The target was an SCP2 domain-containing protein from Alphaproteobacteria.

Target sequence: MADLASLVEAIRDRAEALSELGYKVRFDLSDTGEAILLDATGGSVEVGEGTGEADAVLKLSTDTLDKLISGRIGPMMAFSTGRLKVEGSQGVALKLAGLLDKD

Starting minibinder sequence: MSRRTRRRLRRLKAFLGRLFARAARMFRAEQIEAGYSPAEVRRRSRAIKSRVREIQQNVVNEFKEANAND

Modelled complex:
């Protein structure tokens, strides 16, 4: 099971790919109650623990987020099977998840 | 719809198509690995494809609503 700190670092490692996102996204970790806020609105990517308003909110377990980052599940598969729930913009969520996915 | 907005919509649809194709491959492989019969794989695949098409349409509609004045 991936912990919050390692998930934050894994997302930070993708900062170059995420720089084209242009939106703010929050990950709500359903199994822990923790949140990660990703802000790609300012020409750079800021990722950290915590909550806030976002253009899309991705609700998923720490296991599902880890699998998305590592490419073991695709974003459409996660969304269509209910492992990923989205509030706000579904298009932003899928764009982000596609950028996080290794291929 | 402007020419720029039509081009962006085509790119969005292409992106969604790539995600759908991957989801279809992964789902089918999972069902085969789980030992489902060919008939069961077909039935389950239809249900997932229906859900994926719904998601794709929702995203396209969201894009169109956001660009309704273009």
């Amino acid at each position: 099971m991936a912990d919050l700190a390692s998930l934050v670092e894994a997302i930070r490692d993708r900062a170059e790919a995420l720089s084209e996102l242009g939106y703010k996204v929050r990950f709500d970790l359903s199994d822990t109650g923790e949140a990660i806020l990703l802000d790609a609105t300012g020409g750079s990517v800021e990722v950290g623990e915590g909550t806030g308003e976002a253009d899309a909110v991705l609700k998923l377990s720490t296991d599902t987020l880890d699998k998305l980052i590592s490419g073991r599940i695709g974003p459409m598969m996660a969304f269509s099977t209910g492992r990923l729930k989205v509030e706000g913009s579904q298009g932003v969520a899928l764009k982000l998840a596609g950028l996080l996915d290794k291929d | 719809m402007s020419r720029r907005t039509r081009r962006r919509l085509r790119r969005l649809k292409a992106f969604l198509g790539r995600l759908f194709a991957r989801a279809a491959r992964m789902f089918r492989a999972e069902q085969i690995e789980a030992g489902y019969s060919p008939a069961e794989v077909r039935r389950r695949s239809r249900a997932i494809k229906s859900r994926v098409r719904e998601i794709q349409q929702n995203v396209v509609n969201e894009f169109k609503e956001a660009n309704a004045n273009d």

All structures and binding effects described here were computed, and none was measured experimentally.

The predicted outcome of the first mutation, I48H, was simple to sum up: far better than the starting design. Ile48, in the binder's second helix, had only grazed target Ser80 and Thr81, whereas histidine formed a hydrogen bond to Ser80. Contacts also appeared along the first helix, where binder Met26 met target Met77, Phe27 met target Thr81, and Glu30 formed a salt bridge with target Arg83. A polar partner for the serine probably helped to seat this end of the binder. The mutant became the reference, the design on which subsequent mutations were made and against which they were judged.

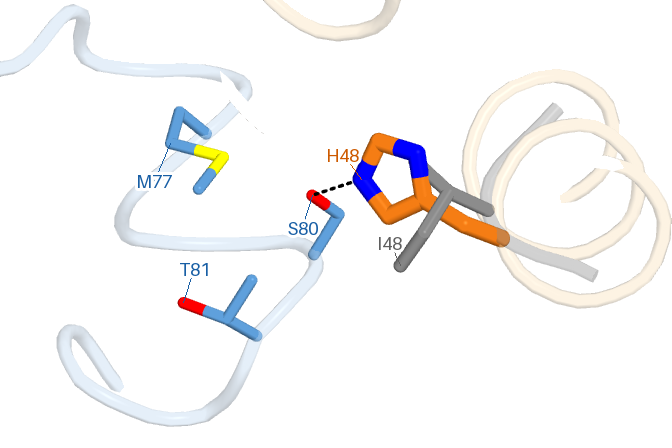
The I48H site, with the old side chain in gray, the new one in orange, and target Met77, Ser80 and Thr81 in blue. Dashes in these pictures mark polar contacts in a single prediction; the text counts only contacts that most of the models share.

When assessed against the target, the N58T mutant was predicted to bind less strongly than the reference. Both asparagine and threonine at this second-helix position lay at the fringe of target Gln90, and binder Glu62 even gained packing against that residue. The contacts therefore did not explain the decline, although β-branched threonine may have suited the helix poorly. Asn58 was retained.

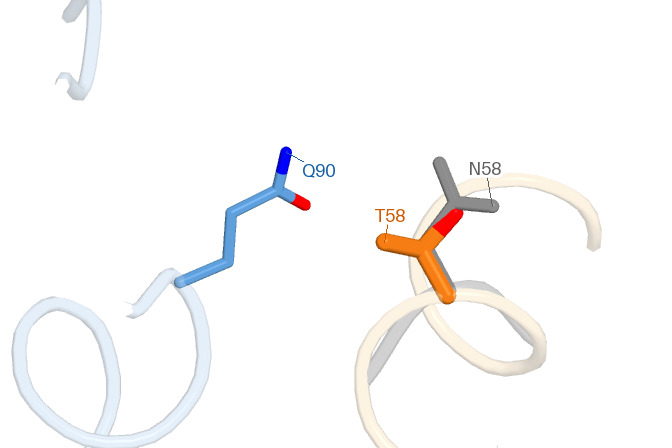
The N58T mutation beside target Gln90.

Under E62L, the computed affinity fell sharply. Glu62, late in the binder's second helix, had rested against target Ser89 and formed hydrogen bonds to it and to the backbone of Gln90 and Gly91. These target residues lie where a loop enters a helix, a setting in which exposed backbone amides commonly welcome a carboxylate. Leucine cannot accept such bonds, which may be why the mutant could not be placed reliably on the target. It was discarded.

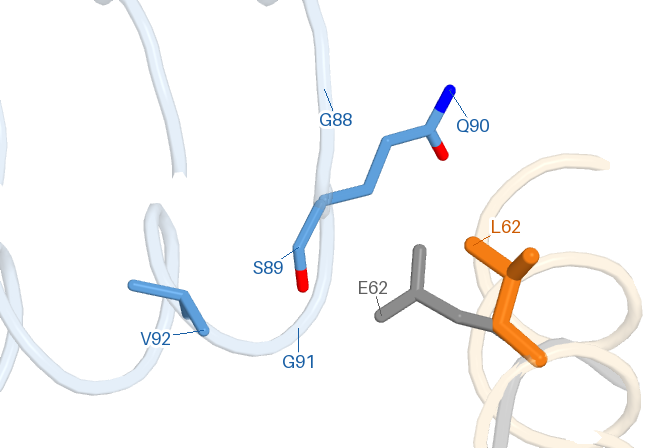
The E62L mutant laid onto the reference pose, with target residues Gly88 to Val92.

Applied to the reference, R51H was approximately neutral for predicted binding. Arg51 of the second helix had packed against target Ser80 and donated a hydrogen bond to its backbone. Histidine kept only the packing, suggesting that this hydrogen bond contributed little. The reference was left unchanged.

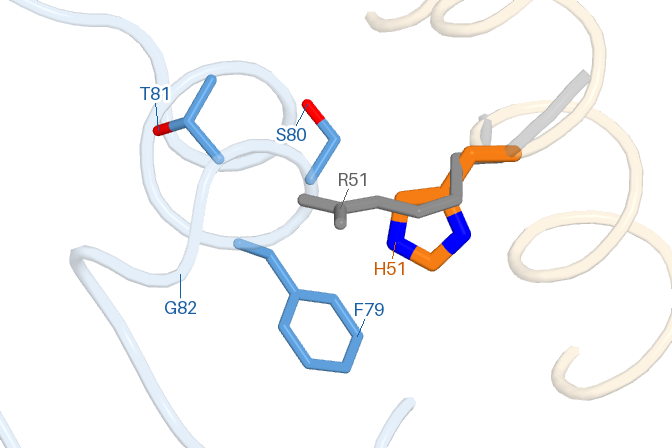
The R51H site with target Phe79, Ser80, Thr81 and Gly82.

In brief, the prediction for L19Y was far worse. Leu19, on the binder's first helix, had occupied a hydrophobic patch formed by target Pro75, Met76 and Leu94. No dependable binding arrangement emerged with tyrosine, whose longer, rigid, hydroxyl-bearing side chain presumably did not fit the space. Leucine was kept.

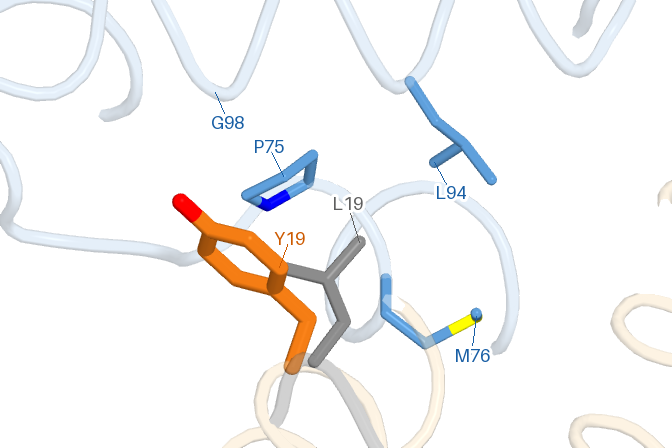
The L19Y mutant superimposed on the reference pose, with target Pro75, Met76, Leu94 and Gly98.

The M26F mutant bound less strongly than the reference in the calculations. Met26 of the first helix had lain across target Ile73 and Met77, but phenylalanine lost the former and made only glancing contact with the latter. A flexible, unbranched chain apparently followed this surface better than a ring, and the mutation was not adopted.

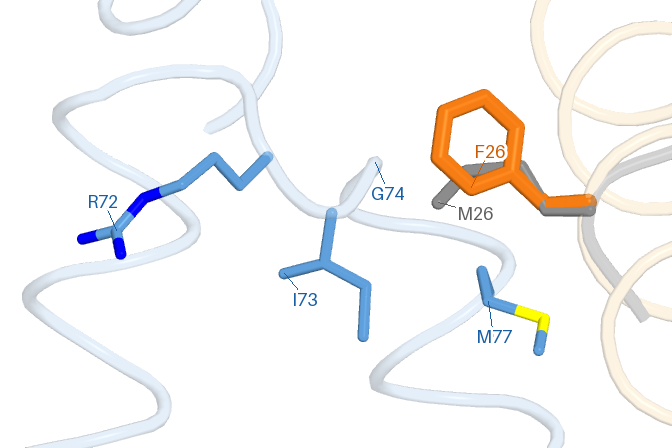
The M26F site with target Arg72, Ile73, Gly74 and Met77.

With E62M, predicted affinity dropped steeply, and the mutant was set aside. Methionine offered reach and flexibility, but could not reproduce the hydrogen bonds from binder Glu62 to target Ser89, Gln90 and Gly91, and the position of the binder became uncertain. Together with the leucine result, this pointed to a need for the polar head group at this site.

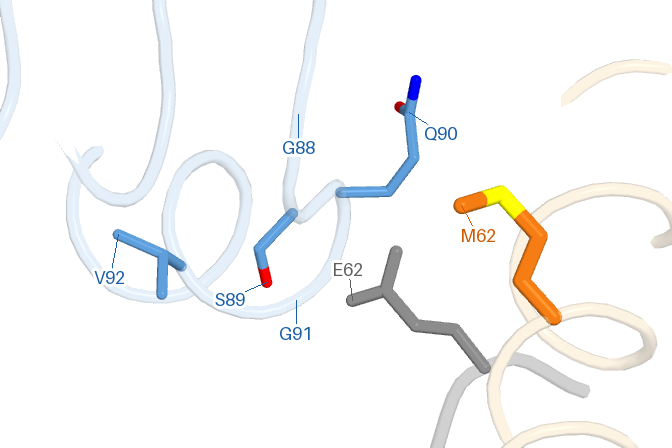
The E62M mutation alongside target residues Gly88 to Val92.

Introducing F27M into the reference disfavored modelled binding. Phe27, in the first helix, had contacted both Met77 and Thr81 of the target, whereas methionine reached only Met77. The broad aromatic face seemed better able to span these residues, which sit about one helical turn apart, and phenylalanine stayed in place.

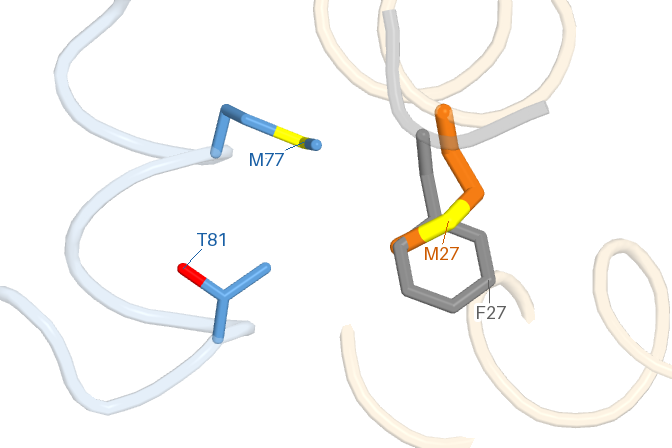
The F27M site with target Met77 and Thr81.

In a word, the predicted result of M26E was better. Glutamate preserved the packing that binder Met26 had made with target Ile73 and Met77, and added a hydrogen bond to the backbone of Gly74 in the target loop. Binder Arg22 also came to rest against that glycine. The methylene groups of glutamate probably stood in for methionine while its carboxylate engaged a backbone amide. The mutation was carried forward, making I48H/M26E the reference.

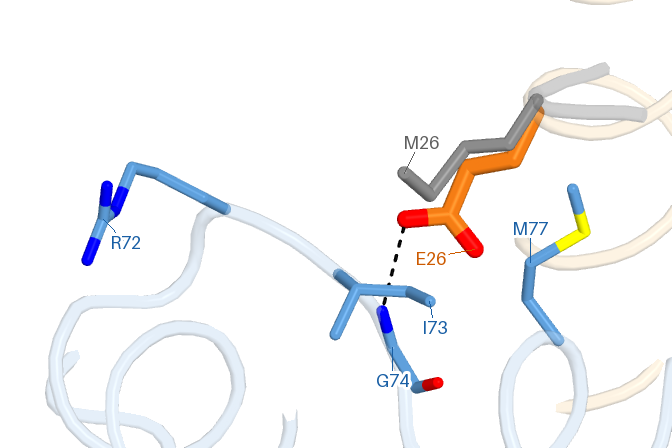
The M26E site with target Arg72, Ile73, Gly74 and Met77.

The F20G mutant was expected to bind about as strongly as this new reference. Phe20 of the first helix had made no persistent contact with the target, and glycine only approached target Met76, while binder His48 gained packing against target Ser80. The ring thus appeared dispensable for the interface, although glycine generally does little to support a helix. The mutation was not retained.

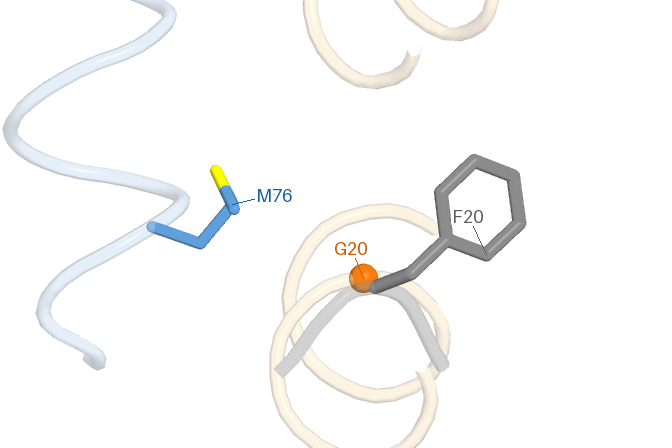
The F20G mutation near target Met76.

Under A23F, the modelled affinity declined greatly. Ala23, on the first helix, had sat directly against target Met76 and Met77, and the phenylalanine mutant yielded no trustworthy complex. Where a methyl group already reaches the partner, there is often no room for a ring, so steric obstruction was the likely cause. Alanine was preserved.

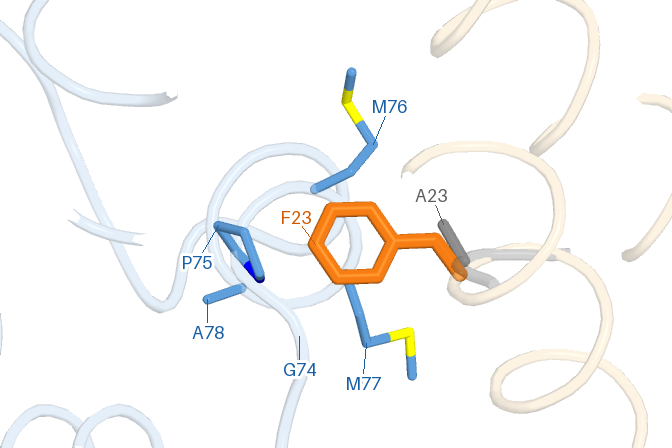
The A23F mutant laid onto the reference pose, with target residues Gly74 to Ala78.

Applied this time to the I48H/M26E reference, E62L disfavored predicted binding, though less severely than before. Leucine merely brushed target Gln90, and the hydrogen bonds to target Ser89, Gln90 and Gly91 disappeared. The changes extended to the first helix: binder Phe15 exchanged target Lys95 for Gly98, Leu19 lost target Leu94, and Arg22 lost its salt bridge to target Asp101. This suggested that Glu62 helped to position the binder as a whole, and it was again kept.

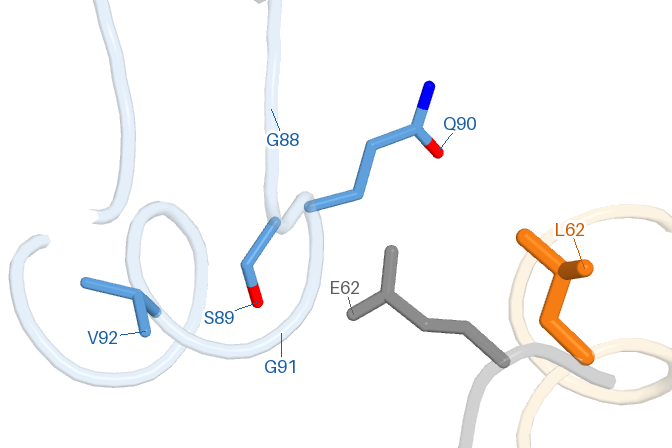
The E62L mutation in the I48H/M26E background, with target residues Gly88 to Val92.

The computed verdict on F15I was, in a word, worse. Phe15 of the first helix had leaned on target Leu94 and Lys95, whereas isoleucine maintained no contact with the target, and binder Leu19 also parted from target Leu94. The shorter side chain seemingly lacked the necessary reach despite being hydrophobic. The mutant was rejected.

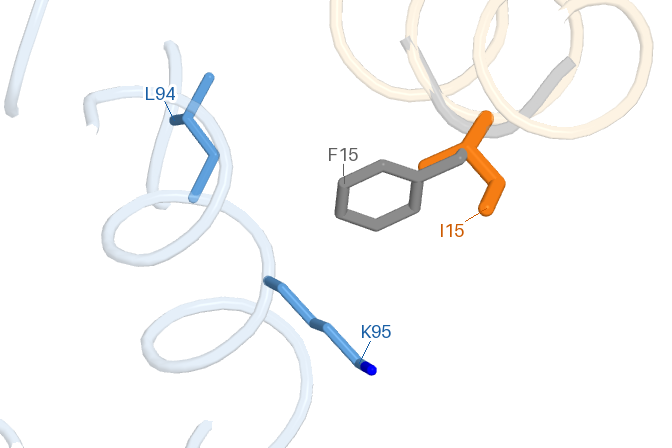
The F15I site with target Leu94 and Lys95.

Assessment of the A29E mutant gave predicted binding on a par with the reference. Neither alanine nor glutamate at this first-helix position engaged the target in a sustained way, so the added charge presumably had no partner across the interface. Ala29 remained.

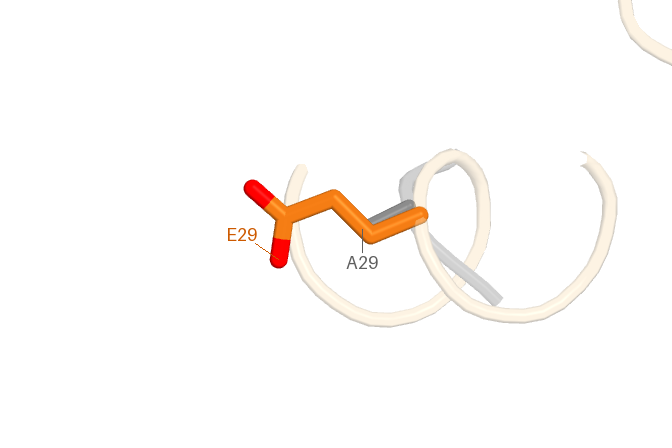
The A29E site, with no target residue close enough to be drawn.

With L16F, the expected affinity moved downward. Leu16 of the first helix had only skimmed target Leu94, while phenylalanine packed against both Met76 and Leu94 of the target. Binder Leu19, however, lost its own contact with target Leu94. The ring may have displaced a better-fitting neighbor, so that its new contacts came at a net cost. It was not carried forward.

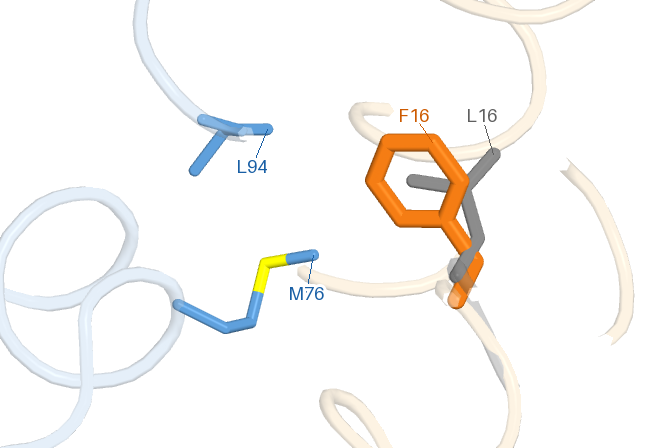
The L16F site with target Met76 and Leu94.

On the same reference, S50R was essentially binding-neutral in the predictions. Neither serine nor arginine at this second-helix position held a contact with the target, consistent with a site outside the interface that could tolerate added size and charge. Serine was left in place.

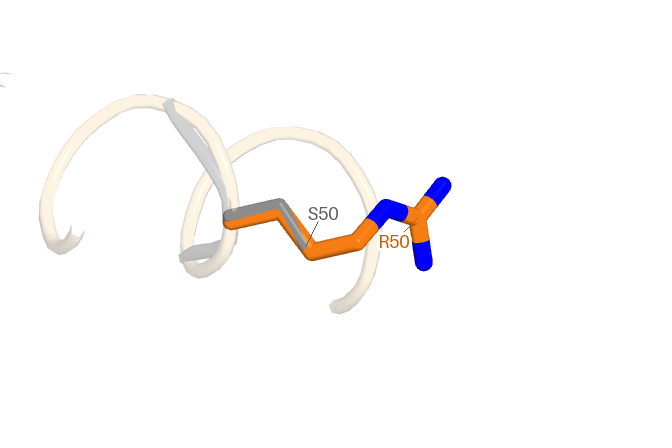
The S50R site, with no target residue near enough to be shown.

The predicted effect of E30D was best summarized as neutral. Glu30 of the first helix had packed against target Met77 and paired with target Arg83. The shorter aspartate kept the packing but lost the salt bridge, which implied that this ion pair added little, as is common for charges near solvent. Glutamate was retained.

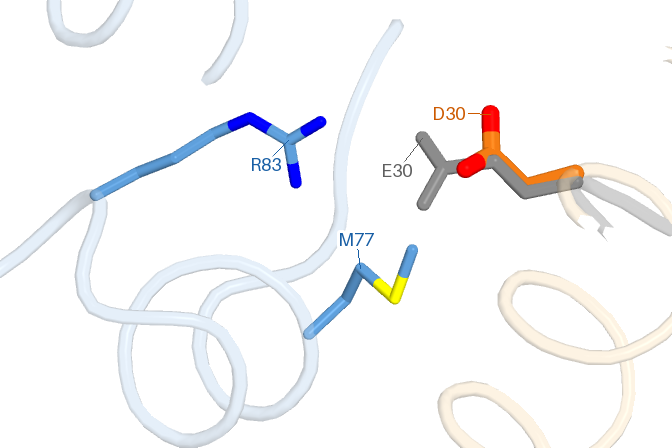
The E30D site with target Met77 and Arg83.

The best design overall was therefore I48H/M26E, which had a confidently modelled interface and was predicted to bind far better than the starting design.

Final minibinder sequence: MSRRTRRRLRRLKAFLGRLFARAAREFRAEQIEAGYSPAEVRRRSRAHKSRVREIQQNVVNEFKEANAND

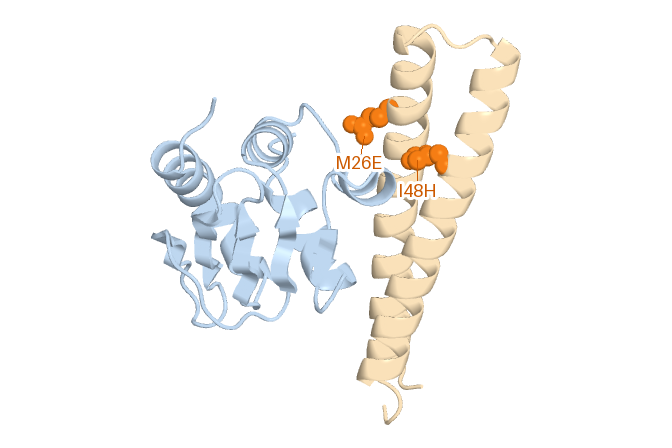
The whole final complex, with the target in pale blue, the binder in pale orange, and the side chains introduced by I48H/M26E as orange spheres.

Taken together, the predictions favored a closely fitted hydrophobic center over target Pro75, Met76, Met77 and Leu94. On the binder's first helix, this meant aromatic reach at Phe15 and Phe27, a medium aliphatic side chain at Leu19, and a small one at Ala23. On the second helix, Val52 and Ile55 covered target Met76, and Val59 lay against target Gln90 and Gly91. These second-helix residues were not varied, nor was binder Arg22, which engaged target Asp101 and the Gly71 backbone, so their importance was inferred from contacts alone.

Around this center, the predictions favored well-placed hydrogen-bonding side chains on the binder: glutamate at position 62 for target Ser89 and the adjoining backbone, histidine at 48 for target Ser80, and glutamate at 26 for the backbone of target Gly74. The mutations tested at binder positions 20, 29, 30, 50 and 51 made little computed difference, even where a salt bridge or hydrogen bond was lost. The changes to avoid, according to the predictions, were above all hydrophobic replacement of Glu62 and aromatic bulk at 19 or 23, followed by phenylalanine at 16 or 26, loss of the ring at 15 or 27, and threonine at 58.